# Nanobody substitutions against SecB

The target is preprotein translocase subunit SecB from Bacillota.

Target sequence: MEKIYERLIQMVDLNNLYLHSISSKRYYPDPFQGNVDVDIGMSQRLEYYKDDFFAALAIFYIHAREENNPENKVFDIEFSYILEYRLQKSNDIHLEKEGLEEAIKLFVQRNVPVNIWPYARELISQLTMRMGFPPLLIGTYKYIPQSSASSE

Starting nanobody, numbered sequentially along the chain: EVQLVESGGGLVQPGGSLRLSCAASGRTFLLNIMAWFRQAPGQEREFVAGIIWFLDLTLYADSVRGRFTNSRDNSKNTLYLQMNSLRAEDTAVYYCAAGENIRIARYWRESDLDYWGQGTLVTVSS

In silico complex, binder last:
């Protein structure tokens, strides 16, 4: 398994990446003052595999709630991306068909998060700015929106 | 398919230090997060510290921030928890946990983790 996976990662090329779905909502009341708890999750799965091509779905959710008042919603963001991969032919690397689908599933589990992270980070940053908040940069488990003069 | 074994628990005086280890084995390539939780008698299991493996990003509960340090050894698939300035309220069974899905939050809940160790007892008393 890991030997097939190691060969696979040398042959995989990220060929295309595009937004699959998106929804976002800013909640009332406005203006908001105070600290916000941000809950970010991601999952991924193999969507399609045939021949030298496979596609993965990466799904993100971001839930923002008032600190210490989790029933008070600040915003919700949910989106997904499709990542399309091709296996490059190589004269130096042979890839056995036996166990290949399992190695592709391992690639999706392990490598897709790394591949999608910058794109998710950029989208989240833009969406929060368009909602009138400071840009949220993922990698932070606590977010403090500064939407009023009290943040000065 | 993933096994977690904690070690390093024991009896220590207030203000002392202890280092916990969690060795992961099996299909460890599935893991994207690892964490420490603890449970004192009569209380719910609570989040202590976590790490997102590919980011090398650590998260700490407020009660342990500045006193506890998460670290890892990739060559041994081992997560460490260095516990300093121990207090009586740190007395608990400490559990190692791991998950396949990435989560970034103020704290992790038990449902965010897929695999659990059997726990190691830490007792802080004079």
């Amino acid at each position: 398994m890991e030997k097939i996976y190691e060969r696979l990662i040398q042959m995989v090329d990220l060929n295309n990446l595009y937004l699959h779905s998106i929804s976002s909502k800013r909640y009332y009341p406005d203006p908001f003052q105070g600290n916000v708890d941000v809950d970010i999750g991601m999952s991924q799965r193999l969507e399609y595999y045939k021949d030298d091509f496979f596609a993965a779905l990466a799904i993100f959710y971001i839930h923002a709630r008032e600190e210490n008042n989790p029933e008070n919603k600040v915003f919700d963001i949910e989106f997904s991306y499709i990542l399309e991969y091709r296996l490059q032919k190589s004269n130096d690397i042979h890839l056995e068909k036996e166990g290949l689908e399992e190695a592709i599933k391992l690639f999706v589990q392990r490598n897709v998060p790394v591949n999608i992270w910058p794109y998710a980070r950029e989208l989240i940053s833009q969406l929060t700015m368009r909602m009138g908040f400071p840009p949220l940069l993922i990698g932070t488990y606590k977010y403090i929106p500064q939407s009023s003069a009290s943040s000065e | 398919e993933v096994q977690l074994v904690e070690s390093g628990g024991g009896l220590v005086q207030p203000g002392g230090s202890l280092r916990l280890s969690c060795a992961a084995s099996g299909r460890t390539f599935l893991l994207n997060i690892m964490a420490w939780f603890r449970q004192a008698p009569g209380q719910e299991r609570e989040f202590v510290a976590g790490i997102i493996w590919f980011l090398d990003l650590t998260l700490y509960a407020d009660s342990v921030r500045g006193r506890f340090t998460n670290s890892r050894d990739n060559s041994k698939n081992t997560l460490y928890l260095q516990m300093n300035s121990l207090r009586a309220e740190d007395t608990a069974v400490y559990y190692c946990a791991a998950g396949e899905n990435i989560r970034i939050a103020r704290y992790w809940r038990e449902s965010d983790l897929d695999y659990w160790g059997q726990g190691t007892l830490v007792t802080v008393s004079s």

Every structure and outcome here is a computed prediction, with no binding measurements behind it.

## Step 1: aspartate in place of Phe29, tyrosine in place of Leu30, glutamine in place of Asn32

Would these CDR1 substitutions be worth keeping?

Result: Yes, predicted binding improves greatly, and this becomes the working design.

Like the phenylalanine, Asp29 rests against target Leu106. It adds a salt bridge to target Arg110, though it sits near the like charge of Glu2. Tyr30 retains the backbone hydrogen bond to target Gln109 and adds packing against that residue and Leu106. Gln32 reaches the backbone of Gln109, which the shorter asparagine only grazed. Any of the three could contribute.

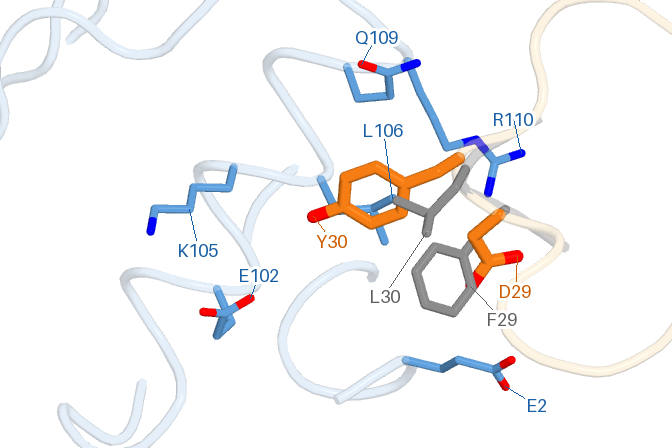
Aspartate at 29 and tyrosine at 30 near target Leu106, Gln109 and Arg110, with old side chains gray, new ones orange and target residues blue. Dashes in these pictures mark polar contacts in a single prediction; the text goes by what most predictions agree on, which may be fewer bonds.

## Step 2: isoleucine in place of Leu59, valine in place of Ile102, glutamate in place of Ala105

How does this variant compare with the working design in predicted affinity?

Result: It falls far short, with no reliable pose.

Only the old contacts offer clues. Leu59 in CDR2 lies against target Tyr141, while Ile102 in CDR3 covers target Met42, Pro113 and Trp117. Ala105 touches target Asp39, where a glutamate could be repelled.

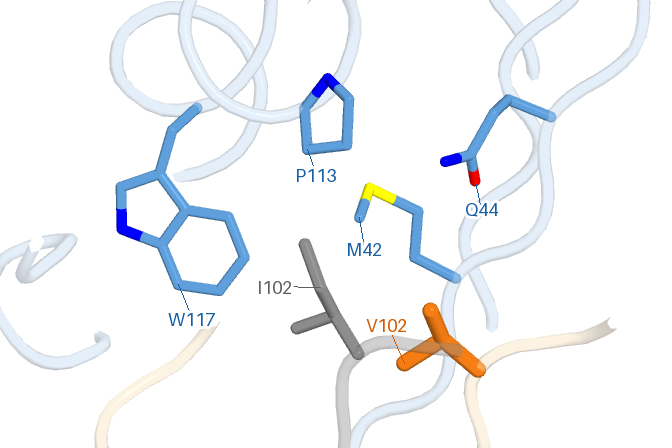
Valine in place of Ile102, with target Met42, Pro113 and Trp117.

## Step 3: valine in place of Ile102, isoleucine in place of Arg106

Does this pair improve predicted binding?

Result: No, it makes binding much worse, and the complex cannot be modelled with confidence.

The binder's Arg106 forms salt bridges with target Asp37 and Glu67, which isoleucine cannot do. Losing that charge is a plausible cause, although the smaller side chain at 102 may also matter.

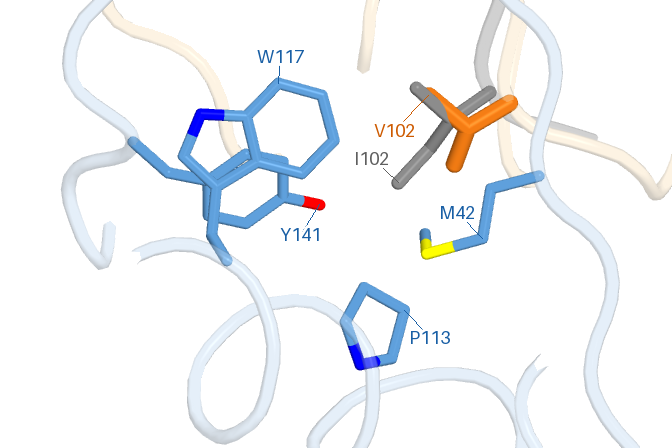
Valine in place of Ile102, with target Met42, Pro113, Trp117 and Tyr141.

## Step 4: valine in place of Ile52, valine in place of Glu100

With these swapped in, is the binder expected to hold on any differently?

Result: Yes, it holds on better, and both substitutions are carried forward.

Position 52 in CDR2 has no lasting target contact with either residue, and position 100 in CDR3 keeps its backbone hydrogen bond to target Gln109. Elsewhere, Arg103 gains packing on target Asp39 while Leu57 eases off target Gly139. These contacts do not clearly explain the gain.

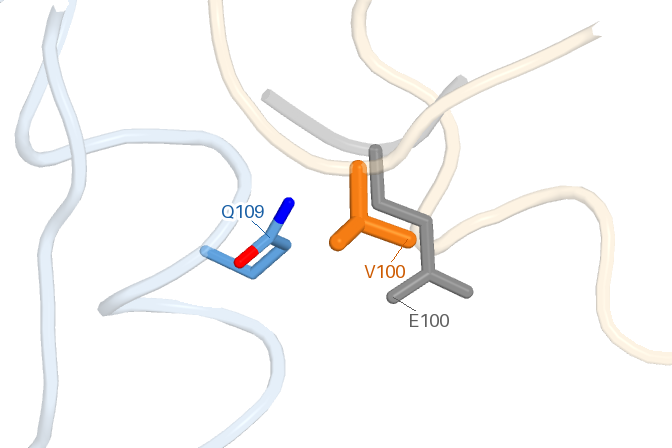
Valine in place of Glu100, beside target Gln109.

## Step 5: proline in place of Leu55, lysine in place of Arg109

Predicted gain, loss or no change?

Result: Gain. Both join the working design.

Pro55 leans on target Trp117 as leucine did, and its ring may stiffen CDR2. The binder's Lys109, in CDR3, gives up the arginine's salt bridge to target Asp39, so that bridge appears dispensable. Arg103 shifts its packing from Asp39 to target Tyr61, and Ile102 loses touch with Trp117. The source of the benefit is unclear.

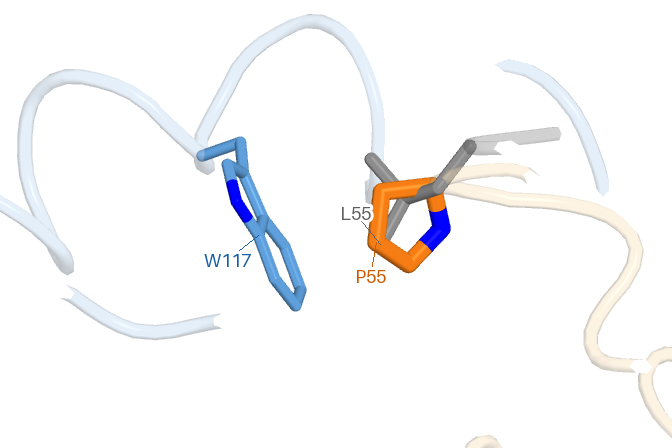
Proline in place of Leu55, beside target Trp117.

## Step 6: tyrosine in place of Asp29, phenylalanine in place of Ile104

Would these two aromatic residues be worth adopting?

Result: No, predicted binding declines sharply.

Tyr29 removes the like charge near target Glu2 and gains packing and a backbone hydrogen bond with target Arg110. In CDR3, Phe104 keeps the backbone pairing with target Ile40 and extends its packing from Trp117 to Ile40 and Gly139. However, Tyr30 loses the packing and hydrogen bond it has with target Leu106 in the working design. The added bulk may disturb the fit despite the new contacts.

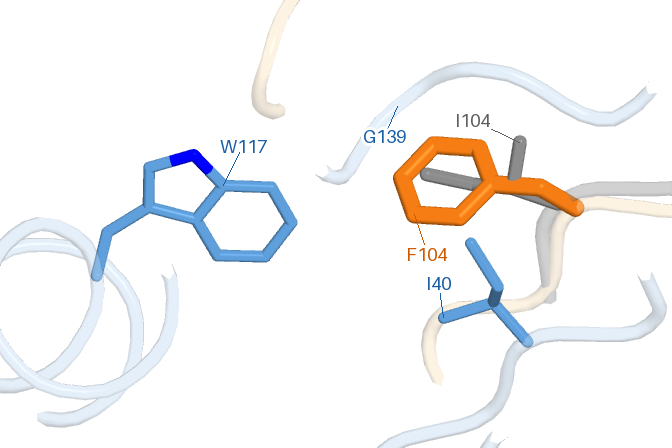
Phenylalanine in place of Ile104, with target Ile40, Trp117 and Gly139.

## Step 7: arginine in place of Tyr30, alanine in place of Val100

How does the modelled affinity compare with that of the working design?

Result: It falls short.

Arg30 still lies along target Leu106 and Gln109, but trades tyrosine's hydrogen bond to the Leu106 backbone for a salt bridge with target Glu102. Ala100 preserves the backbone bond to Gln109, while Arg103 stops packing on target Tyr61. The new charge pair apparently does not cover the losses.

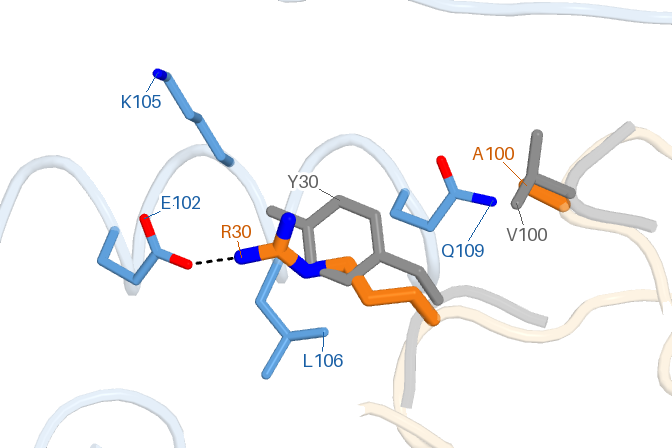
Arginine at 30 and alanine at 100, with target Glu102, Lys105, Leu106 and Gln109.

## Step 8: asparagine in place of Asp29, isoleucine in place of Phe54, valine in place of Ile104

Do these substitutions improve computed binding?

Result: No, they make it far worse.

Asn29 stays on target Leu106 and sheds the charge near Glu2. Ile54 in CDR2 still touches target Pro113 and Val114 but misses Trp117, which phenylalanine reaches. Val104 also loses Trp117, keeping its backbone bond to target Ile40. Although Ile102 regains that tryptophan, poorer coverage of its broad ring is a likely cost.

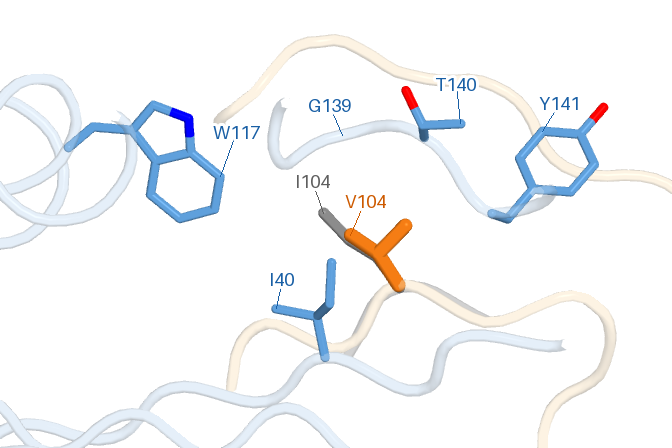
Valine in place of Ile104, with target Ile40, Trp117, Gly139 and Tyr141.

## Step 9: aspartate in place of Tyr30, glycine in place of Asn101

Does the predicted hold on the target change?

Result: Yes, it weakens greatly.

Asp30 keeps only the backbone bond to target Gln109, losing tyrosine's packing and its hydrogen bond to Leu106. In CDR3, Asn101 rests on target Ser43, whereas glycine merely brushes Met42. Both substitutions remove contact surface, and glycine may also loosen the loop.

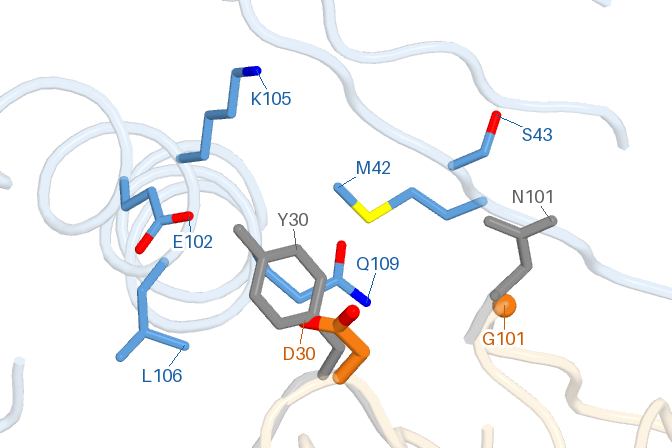
Aspartate at 30 and glycine at 101, with target Met42, Ser43, Leu106 and Gln109.

## Step 10: aspartate in place of Phe54, threonine in place of Ile102, proline in place of Arg106

Gain, loss or no change in predicted binding?

Result: A large loss, with no trustworthy pose.

Aspartate and threonine bring polar groups to positions facing a hydrophobic patch of the target: Met42, Pro113, Val114 and Trp117. Proline cannot reproduce arginine's salt bridge to target Asp37. Each could be damaging.

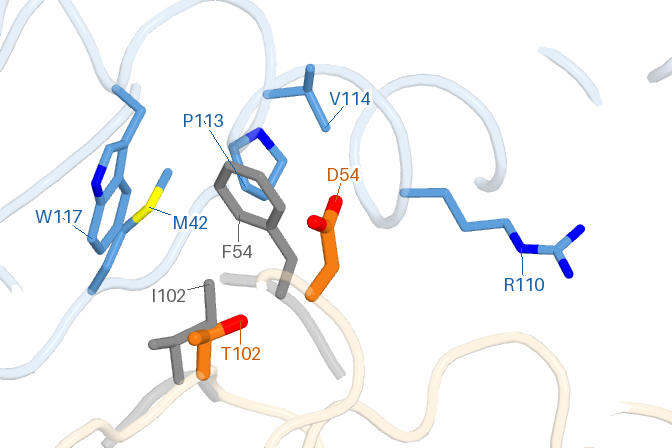
Threonine at 102 and aspartate at 54, laid onto the earlier pose near target Met42, Pro113, Val114 and Trp117.

## Step 11: threonine in place of Asp29, arginine in place of Pro55, arginine in place of Asn101

Would this set be worth keeping?

Result: No, predicted binding drops steeply, and the binder's placement becomes uncertain.

The original residues rest on target Leu106, Trp117 and Ser43, respectively. Long, charged arginines may fit poorly where the compact proline and asparagine sit, but no single cause can be identified.

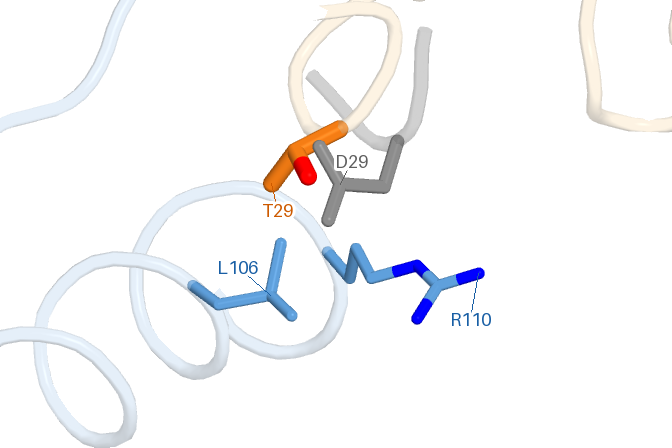
Threonine in place of Asp29, laid onto the earlier pose near target Leu106 and Arg110.

## Step 12: lysine in place of Leu57, valine in place of Ile102

How does this pair compare with the working design?

Result: Its predicted affinity is lower.

Leu57 in CDR2 hardly meets target Gly139, whereas lysine packs against it and hydrogen bonds to its backbone. Val102 remains paired with target Met42 but, being one carbon smaller, no longer reaches Pro113. That lost packing may outweigh what lysine adds.

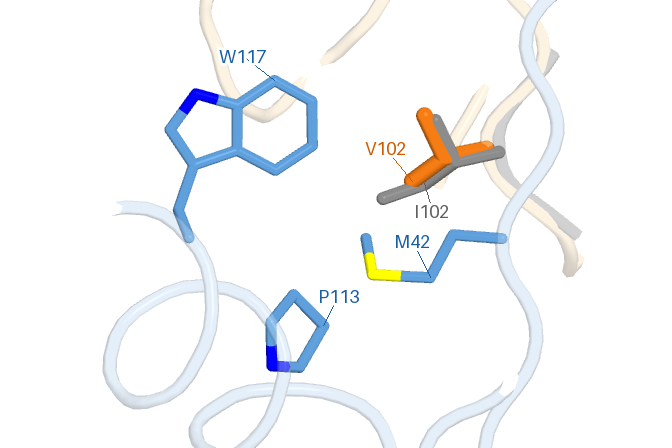
Valine in place of Ile102, with target Met42, Pro113 and Trp117.

## Step 13: tryptophan in place of Tyr30, glycine in place of Val100, valine in place of Ile102

Is this combination predicted to improve binding?

Result: No, it makes binding worse.

Trp30 spreads its packing to target Lys105, but lacks tyrosine's hydroxyl and loses the hydrogen bond to Leu106. Gly100 maintains the backbone bond to target Gln109, and Val102 again misses target Pro113. Leu59 picks up target Tyr141, but the added contacts seem insufficient to compensate.

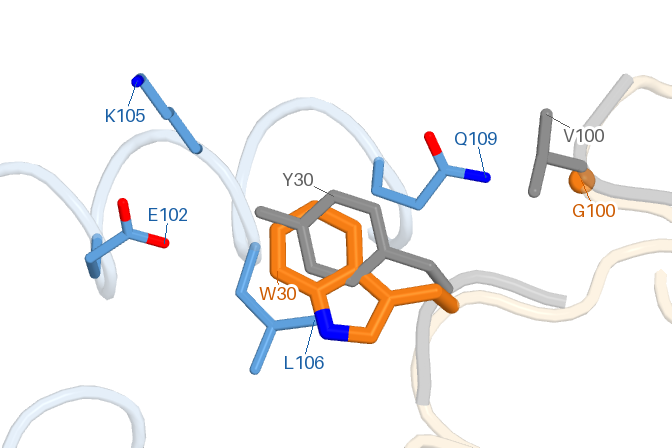
Tryptophan at 30 and glycine at 100, with target Glu102, Lys105, Leu106 and Gln109.

## Step 14: leucine in place of Val100, serine in place of Arg103

Is the binder expected to hold on any differently with these?

Result: Yes, it holds on far less well, and no convincing pose emerges.

Arg103 in CDR3 both packs against and hydrogen bonds to target Tyr61, and serine is probably too short to do so. Leucine might also alter the loop where position 100 bonds to target Gln109.

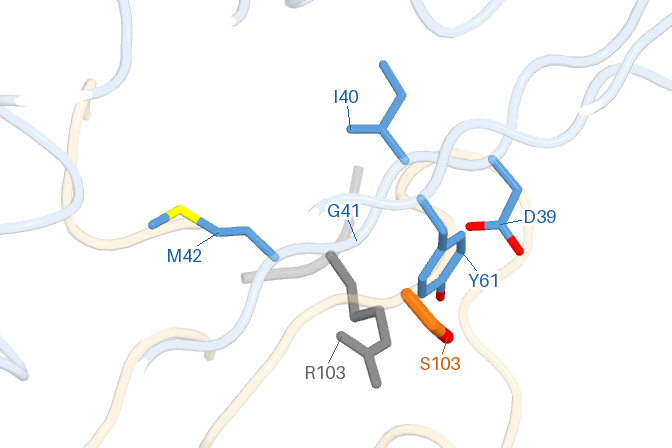
Serine in place of Arg103, laid onto the earlier pose near target Asp39, Met42 and Tyr61.

## Step 15: isoleucine in place of Tyr30, valine in place of Ile102, glutamate in place of Ala105

Computed gain, loss or no change?

Result: A large loss, with the pose left in doubt.

Isoleucine has no hydroxyl to offer the backbone of target Leu106. The other two substitutions also appear together in step 2, again suggesting weaker packing on target Pro113 or repulsion from target Asp39.

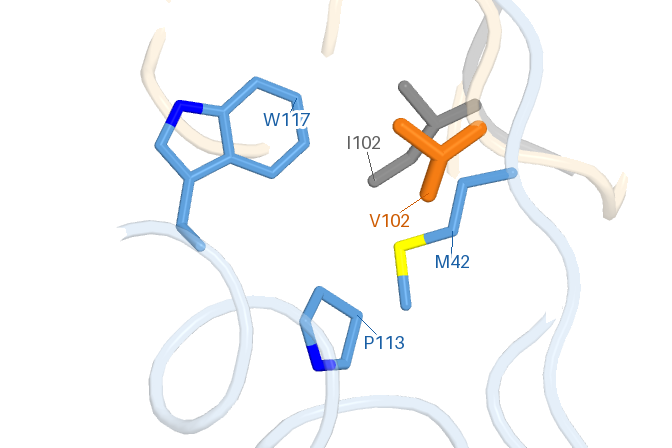
Valine in place of Ile102, laid onto the earlier pose near target Met42, Pro113 and Trp117.

## Step 16: aspartate in place of Tyr30, glycine in place of Ile104

Would these substitutions be worth adopting?

Result: No, predicted binding declines greatly, and no dependable pose is found.

Aspartate removes the ring that covers target Leu106 and Gln109. Glycine leaves no side chain for target Trp117 and may destabilize the backbone pairing with Ile40. CDR1 and CDR3 probably both lose an anchor.

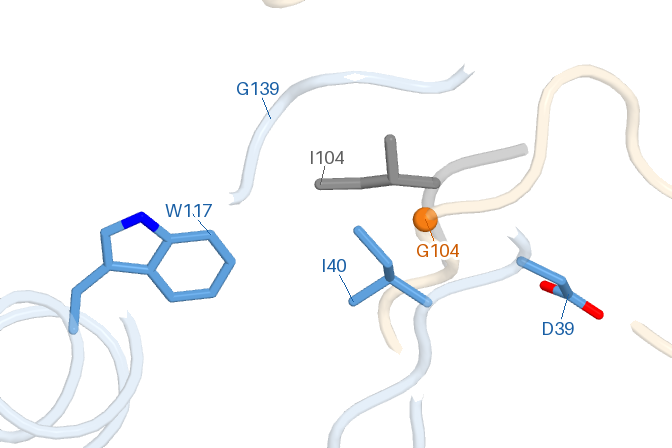
Glycine in place of Ile104, laid onto the earlier pose near target Ile40, Trp117 and Gly139.

## The final design and what SecB asks of a binder

The best design is the one from step 5, carrying Asp29, Tyr30, Gln32, Val52, Pro55, Val100 and Lys109. It has a confidently modelled interface and is predicted to bind far better than the start.

Final sequence: EVQLVESGGGLVQPGGSLRLSCAASGRTDYLQIMAWFRQAPGQEREFVAGIVWFPDLTLYADSVRGRFTNSRDNSKNTLYLQMNSLRAEDTAVYYCAAGVNIRIARYWKESDLDYWGQGTLVTVSS

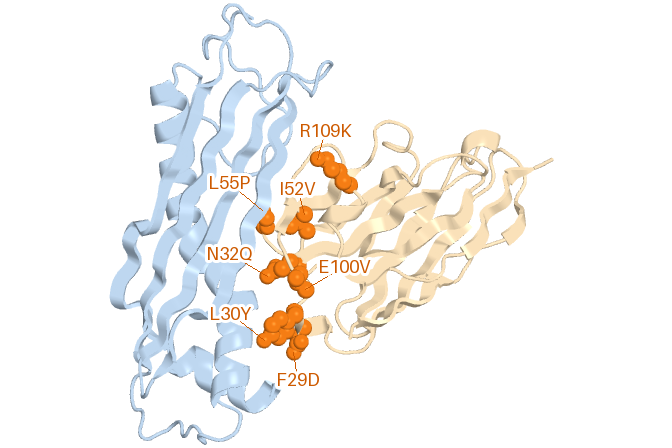
The whole final complex, with the target pale blue, the binder pale orange and side chains that differ from the start as orange spheres.

Because substitutions always come in groups, preferences at individual positions are inferences.

Along the target's helical surface, the predictions favor Tyr30, with a ring to cover target Leu106 and Gln109 and a hydroxyl for hydrogen bonding. Gln32 and the backbone of Val100 also engage Gln109. Asp29 is retained despite nearby target Glu2, and Arg27 pairs with target Glu102.

Along the target's strand, they favor isoleucines at binder positions 102 and 104. Their backbones pair with target Met42 and Ile40 while their side chains reach Pro113 and Trp117. The binder's aromatic Phe54 and compact Pro55 complete the cover of that hydrophobic patch. Long, basic side chains suit positions 103 and 106, where arginines meet target Tyr61 and Asp37.

The predictions argue against smaller or polar residues on the hydrophobic patch, extra bulk at 29 and 104 together, an acid at 105 beside target Asp39, and trading away Tyr30 or those two arginines.